# Fitting a nanobody to an acidic, loop-rich site

A surface rich in aspartate and glutamate is well hydrated, and a binder that covers it must repay the displaced water with hydrogen bonds or opposite charges. The site considered here, on a thioredoxin domain-containing protein from Comamonadaceae, mixed such carboxylates with aromatic side chains and exposed backbone, mostly in loops. The problem was to satisfy all of them at once.

Target sequence: MANASAIEPTVRVVCLCASWCGVCRDFVSQYQETMRATPSVVFDWYDIEDDVERLGDVDVESFPCILIGVQGEPVFFGPITPNRGSLELLIQRAPNMTPLPQSQVDRDRLETILRIK

Starting nanobody: QVQLVESGGGLVQTGDSLRLSCAASGRTFSIKNMGWFRQAPGKERELVAAIFRNGRYTYYADFAKGRFTISRDNAKNMLYLRMSSLKPEDTAVYYCAASTRASGLRRMERYEYWGQGTQVTVSS

A model of the two together, with the target as the first chain:
């Protein structure tokens, strides 16, 4: 039977940041520019302090921290250089990335984050 | 688990400086956020300063800004608070605290581990 998901995969980008972090505040405009330039991608921004009830205990090492999902499967999780170019390159590569292994620490939580409405 | 031991408190005069230290031991690899809190007699415990796991992101209570500096040495599992221009209202028991969570830098309820405290008394 033909699969209804044969069209282009859904890419979702989640930025995890904190308002008390200056790098995060400086990154907001770059993130918004990227979002406007890639309307086919779903973008979310969560604050690890304000959104802790939804995020749970996600293990962020530094900011900005980017989570990318393809068809609901996490393919990237980690800090990036906080500019539009770095984010765009990562998004461009996402459909060809191997999903994070099931043995990855926090993989279930990353999947949960990708499902936040 | 994690044990925290403060040192460096004492009796000083208004305008003096002090450096508090906190040694962490045990499962220190799990520590993310660390902070200094204080409690004066009859008052609730309050945040003084906090520092993120990477040692680069800091937060200071308004009364501490410009006078206190928090820092950490992850290689030695040490947390520090350098206090300058001390005032009588800084008199309190100072507590070292640590969290295994990346979130909640400024939220006291997110800190799971606490030291016994070290007394700082600032005379006029």
């Amino acid at each position: 039977m033909a699969n209804a998901s044969a069209i282009e995969p859904t890419v979702r980008v989640v930025c995890l940041c904190a308002s008390w972090c200056g790098v995060c505040r400086d990154f907001v405009s770059q993130y918004q520019e990227t979002m406007r330039a890639t309307p086919s991608v779903v973008f979310d921004w969560y604050d690890i302090e304000d959104d802790v009830e939804r995020l749970g205990d996600v293990d962020v090492e530094s900011f900005p921290c980017i989570l990318i999902g393809v068809q609901g499967e996490p393919v990237f999780f980690g800090p990036i250089t906080p500019n539009r170019g770095s984010l765009e390159l990562l998004i461009q590569r996402a459909p060809n990335m191997t999903p994070l292994p099931q043995s990855q620490v926090d993989r279930d939580r990353l999947e949960t984050i990708l499902r936040i409405k | 688990q994690v044990q925290l031991v403060e040192s460096g408190g004492g009796l000083v005069q208004t305008g003096d400086s002090l450096r508090l230290s906190c040694a962490a031991s045990g499962r220190t690899f799990s520590i993310k956020n660390m902070g200094w809190f204080r409690q004066a007699p009859g008052k609730e415990r309050e945040l003084v300063a906090a520092i993120f796991r990477n040692g680069r992101y800091t937060y200071y209570a308004d009364f501490a800004k410009g006078r206190f500096t928090i820092s950490r040495d992850n290689a030695k599992n040490m947390l520090y608070l350098r206090m300058s221009s001390l005032k009588p209202e800084d008199t309190a028991v100072y507590y070292c605290a640590a969290s295994t969570r990346a979130s909640g830098l400024r939220r006291m309820e997110r800190y799971e581990y606490w030291g016994q405290g070290t007394q700082v008394t600032v005379s006029s």

All structures and effects on binding described here were computed by a structure prediction model, and none was measured. Residues are numbered sequentially along each chain, without an antibody numbering scheme. Substitutions always refer to the binder, and each candidate was built from, and compared with, the best design so far, called the reference.

## CDR2 and its CDR3 neighbours

The first candidate changed tyrosine 57 to glutamine and alanine 102 to histidine, and was flagged as probably far looser than the reference. Binder Tyr57 had rested against target Trp20, Cys21, Ser62 and Phe63, with a hydrogen bond to the Phe63 backbone, while Ala102 only grazed the target. The candidate had no reliable modelled pose and was dropped. Either the missing ring or crowding by histidine could have been responsible.

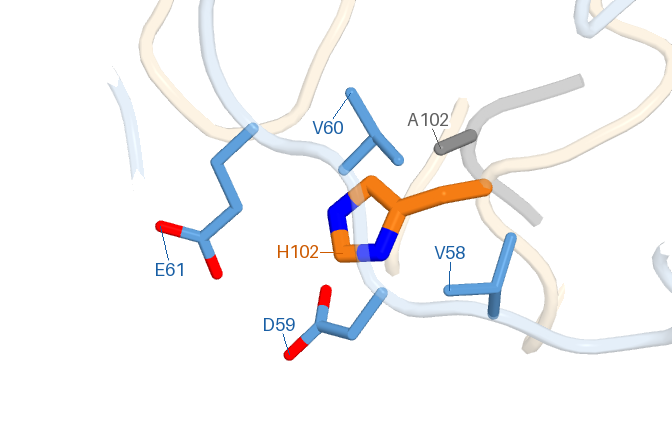
Alanine 102 to histidine near target Val58, Asp59, Val60 and Glu61, with the old side chain gray, the new one orange and target residues blue. In every panel, a dashed line is a polar contact in that particular model; only those that persist from model to model count as bonds in the text.

With phenylalanine 52 to tryptophan and leucine 105 to phenylalanine included, the binder was predicted to outbind the reference. Binder Trp52 kept the contacts with target Trp20 and Phe63, reached Ile48, and hydrogen-bonded to the Glu61 backbone, something a phenyl ring cannot do. Binder Phe105 still lay on target Trp20, though without the earlier backbone bond to Glu49. Binder Ala102 and Ser103 gained bonds to target Asp57. Both substitutions were carried forward, and neither could be credited alone.

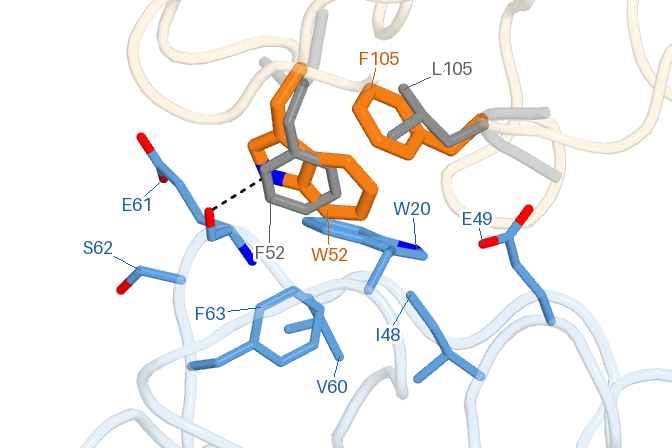
Phenylalanine 52 to tryptophan and leucine 105 to phenylalanine, with target Trp20, Ile48, Glu49, Glu61 and Phe63.

Carrying arginine 53 to valine, the binder was greatly impaired in predicted binding. Arginine had formed a salt bridge with target Asp59 and leaned on Glu61. Valine kept only the Glu61 contact, which suggested that touching this acidic loop could not replace pairing with its charge. Arg53 stayed.

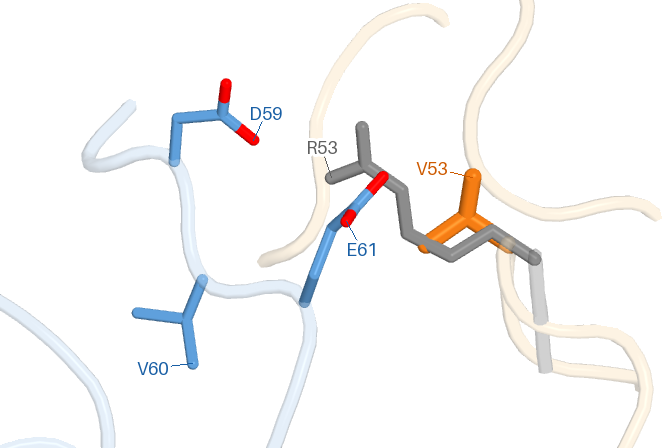
Arginine 53 to valine beside target Asp59, Val60 and Glu61.

With arginine 56 to glycine and tyrosine 57 to arginine, the binder was expected to bind much less tightly. Binder Arg56 had only brushed target Ser62, whereas Tyr57 had covered Trp20, Ser62 and Phe63. No dependable pose emerged, and the pair was discarded. Losing the ring was a plausible cause, although glycine could also have loosened the loop.

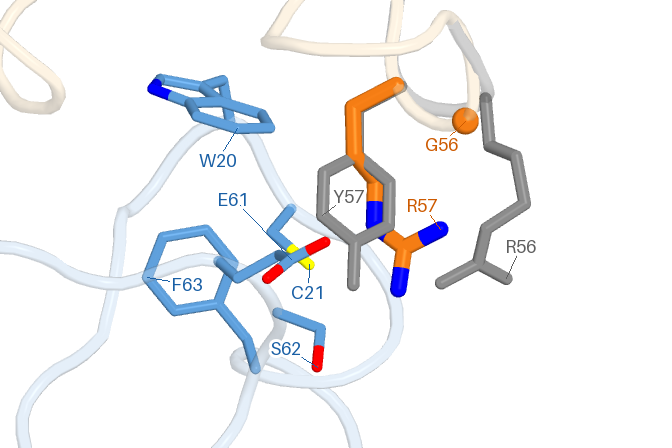
Tyrosine 57 to arginine and arginine 56 to glycine, laid onto the earlier design's pose near target Trp20, Cys21, Ser62 and Phe63.

It seemed from the model that arginine 53 to proline left affinity far lower. Proline made no lasting target contact, and the bonds from binder Ala102 and Ser103 to target Asp57 also disappeared. Proline restricts the backbone, but the likelier explanation, shared with valine, was the missing salt bridge to target Asp59. The reference stood.

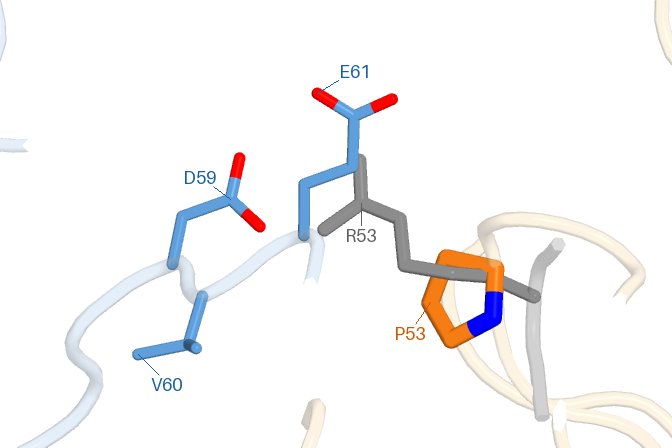
Arginine 53 to proline beside target Asp59, Val60 and Glu61.

## CDR3 beside target Asp57

The next candidate changed arginine 101 to serine, and predicted binding was enhanced. Arginine had lain against target Asp57 without forming a salt bridge, whereas serine hydrogen-bonded to it. Binder Arg53 regained an earlier bond to the target Val60 backbone, while Ala102 and Ser103 lost theirs to Asp57. A well-placed hydroxyl apparently served better here than an unpaired charge, and this became the reference.

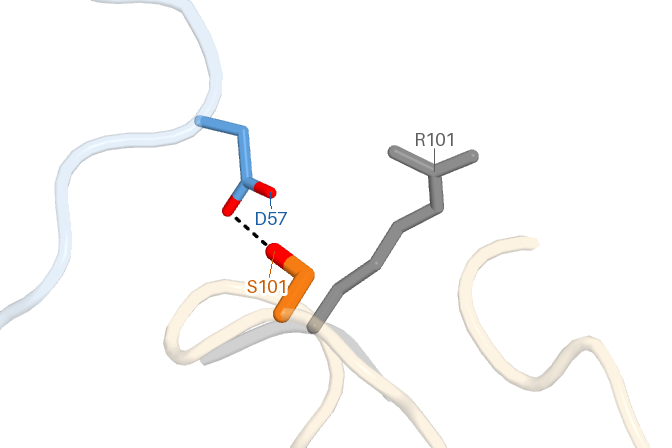
Arginine 101 to serine next to target Asp57.

Glycine 104 to threonine was flagged as probably tighter than the reference and was kept. Neither residue held a steady contact with the target. The gains came elsewhere: binder Arg106 formed a salt bridge with target Asp50, Ala102 bonded to Asp57 again, and Trp52 settled against Glu61. Threonine allows fewer backbone conformations than glycine, so it may have steadied CDR3, though the contacts did not establish this.

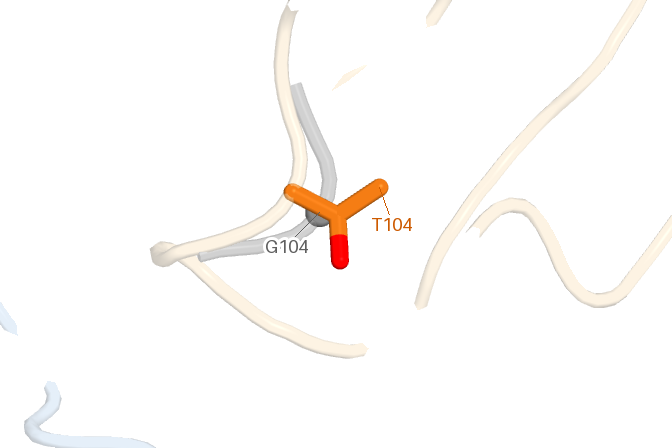
Glycine 104 to threonine, with no target residue close enough to be drawn.

Once serine 101 to arginine was included, the binder was predicted to underperform the reference. The hydrogen bond to target Asp57 gave way to simple contact, and binder Trp52 no longer pressed on target Val60 and Glu61. This agreed with the earlier comparison at this position, and Ser101 was retained.

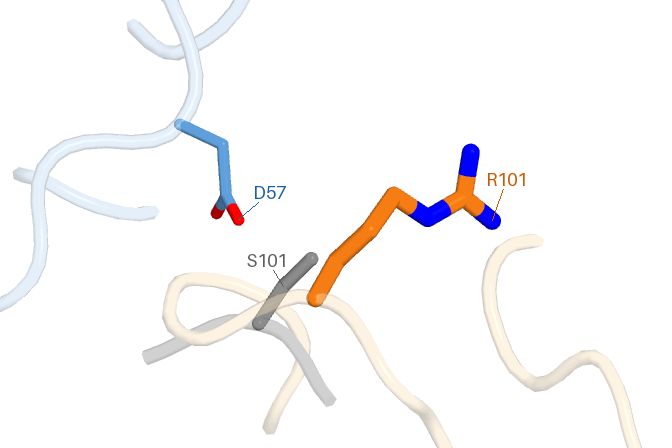
Serine 101 to arginine next to target Asp57.

## The aromatic patch and its charged rim

Carrying tyrosine 57 to asparagine and arginine 107 to valine, the binder was severely impaired in the prediction. Asn57 touched only target Trp20, giving up Cys21, Ser62 and Phe63. Val107 kept a backbone bond to target Glu49 but lost the salt bridge to Glu53. Either loss could have been costly, and neither substitution was kept.

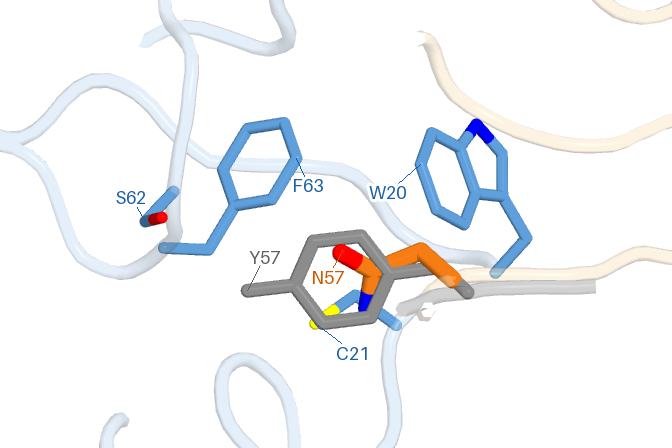
Tyrosine 57 to asparagine, with target Trp20, Cys21, Ser62 and Phe63.

With lysine 32 to asparagine, in CDR1, the binder was expected to bind far less tightly. Lysine had formed a salt bridge with target Asp59, which the shorter, neutral asparagine did not engage. Binder Trp52 and Arg53 also lost contacts around target Val60. Asp59 thus appeared to need both Lys32 and Arg53, and lysine stayed.

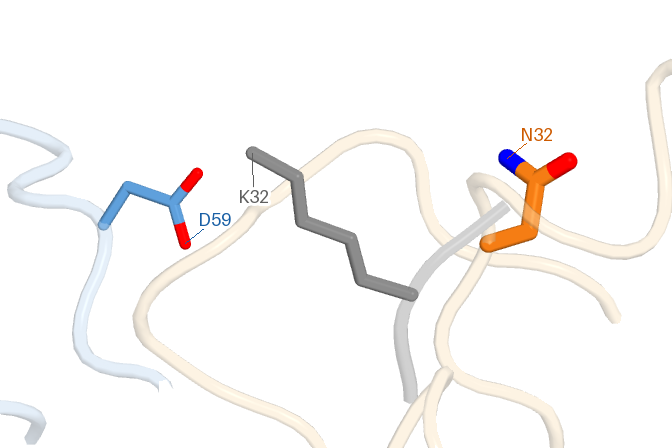
Lysine 32 to asparagine near target Asp59.

Tryptophan 52 to phenylalanine together with serine 101 to arginine seemed to leave computed affinity where it was. Binder Phe52 kept target Trp20 and Phe63 but lost Ile48, Val60 and Glu61. This time binder Arg101 did form a salt bridge with target Asp57, as did Arg110, perhaps in compensation. The cost of arginine at 101 therefore appeared to depend on its surroundings. The reference was unchanged.

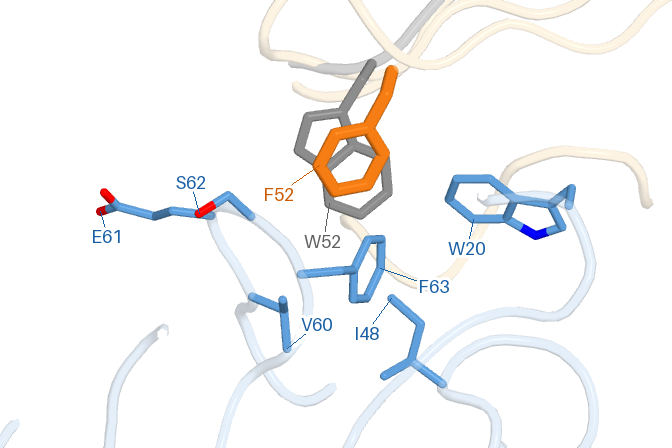
Tryptophan 52 to phenylalanine, with target Trp20, Ile48, Val60, Glu61 and Phe63.

Another candidate changed arginine 107 to methionine, and predicted binding was sharply diminished. Methionine still lay along target Glu49 and bonded to it through its own backbone, but lost the salt bridge to Glu53 and the bond to the Glu49 backbone. Since methionine is similarly long and flexible, the guanidinium group was probably what mattered. Arg107 remained.

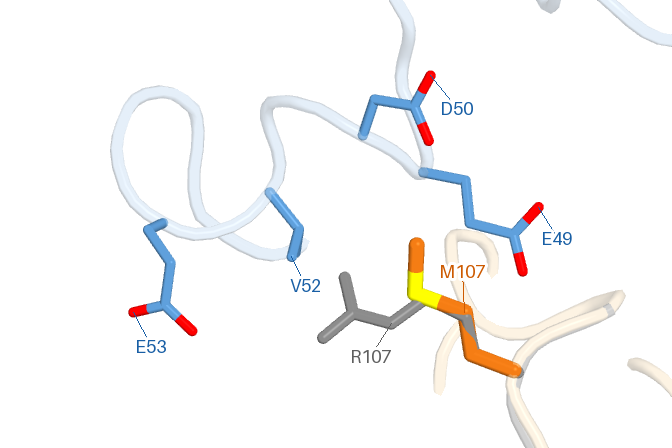
Arginine 107 to methionine near target Glu49, Asp50, Val52 and Glu53.

Tryptophan 52 to phenylalanine on its own was probably indistinguishable from the reference in binding. The smaller ring again touched only target Trp20 and Phe63, while binder Ser103 gained a bond to the target Ile48 backbone. Trp52 stayed, but its extra contacts seemed dispensable. This hinted that Phe105 had contributed to the earlier paired gain, although the background had since changed.

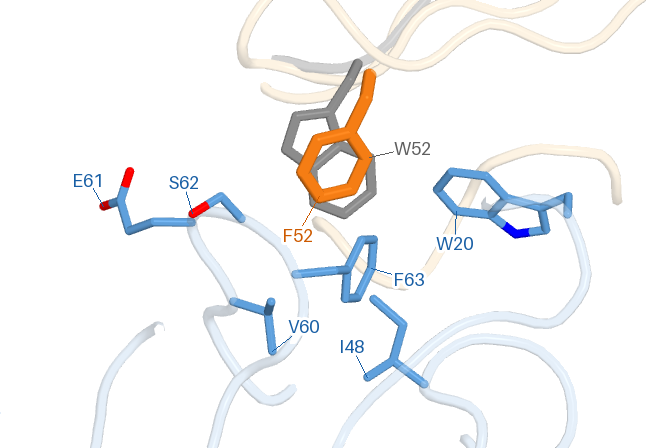
Tryptophan 52 to phenylalanine as a single substitution, with target Trp20, Ile48, Val60, Glu61 and Phe63.

## CDR3 along target Glu49 and Val52

With serine 101 to histidine and arginine 106 to tyrosine included, the binder was predicted to fall far short of the reference. His101 scarcely reached target Asp57. Tyr106 lay on target Trp20 and Glu49 but could not reproduce arginine's salt bridges to Glu49 and Asp50. Binder Arg107 took these over, yet Lys32 lost its bridge to target Asp59. The pair was rejected, with the blame undivided.

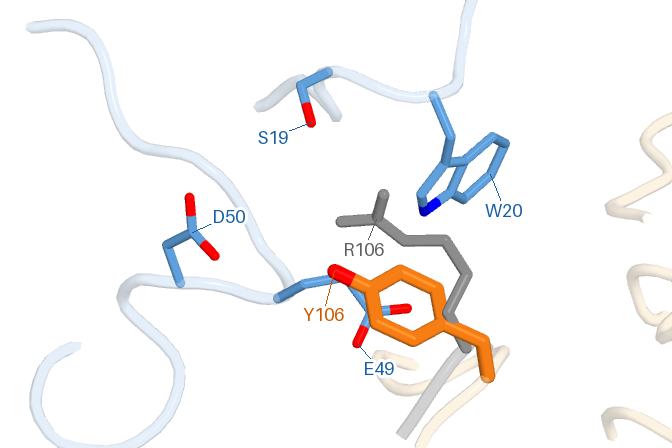
Arginine 106 to tyrosine near target Ser19, Trp20, Glu49 and Asp50.

Carrying serine 103 to asparagine, the binder was strongly impaired in modelled binding. Asparagine kept serine's contacts with target Val52 and Asp57, and added Ile48 and a bond to the Gly56 backbone. However, binder Arg106 lost its bridge to target Asp50, and Trp52 lost packing on Val60 and Glu61. The larger side chain may have gained locally by displacing its neighbours, and Ser103 was kept.

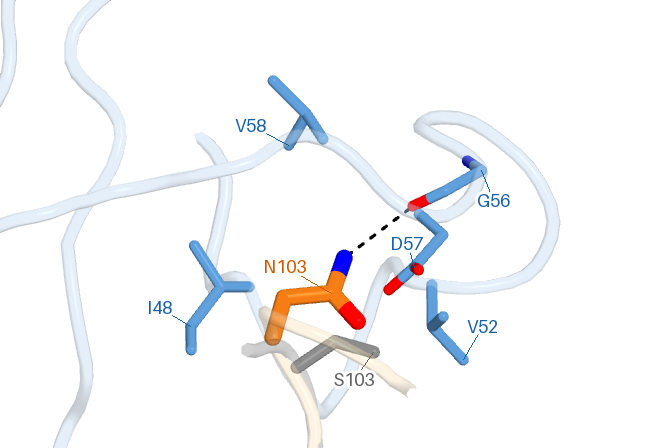
Serine 103 to asparagine among target Ile48, Val52, Gly56 and Asp57.

With arginine 110 to isoleucine, the binder was expected to bind much less tightly. Arginine had rested on target Val52, whereas isoleucine held no steady contact, and binder Trp52 and Arg53 lost contacts around target Val60. So modest a direct role did not fully explain the drop, although positive charge near an acidic surface may have helped. The substitution was dropped.

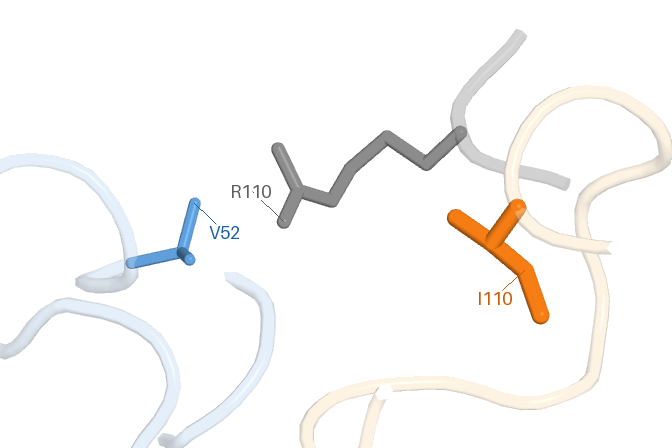
Arginine 110 to isoleucine near target Val52.

## The whole interface

The best design combined phenylalanine 52 to tryptophan, arginine 101 to serine, glycine 104 to threonine and leucine 105 to phenylalanine. It was predicted to bind far better than the starting nanobody, with a confidently modelled interface.

Final sequence: QVQLVESGGGLVQTGDSLRLSCAASGRTFSIKNMGWFRQAPGKERELVAAIWRNGRYTYYADFAKGRFTISRDNAKNMLYLRMSSLKPEDTAVYYCAASTSASTFRRMERYEYWGQGTQVTVSS

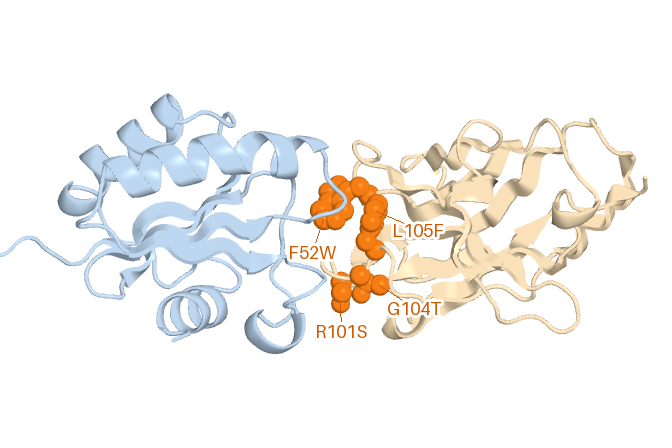
The final complex, with the target pale blue, the binder pale orange and the side chains that differ from the start as orange spheres.

The predictions favored aromatic rings around target Trp20 and Phe63: tryptophan or phenylalanine at binder position 52, tyrosine at 57 and phenylalanine at 105, though the last two were never tested alone. Around this patch they favored long, positive side chains, with Lys32 and Arg53 facing target Asp59, Arg107 facing Glu53, Arg110 beside Val52 and, less certainly, Arg106 facing Glu49 and Asp50. Near target Asp57 they favored small serines at binder positions 101 and 103, followed by threonine rather than glycine at 104. They argued against neutralizing the basic rim, enlarging residue 103 or giving up Tyr57, and against assuming that an added charge or contact must help.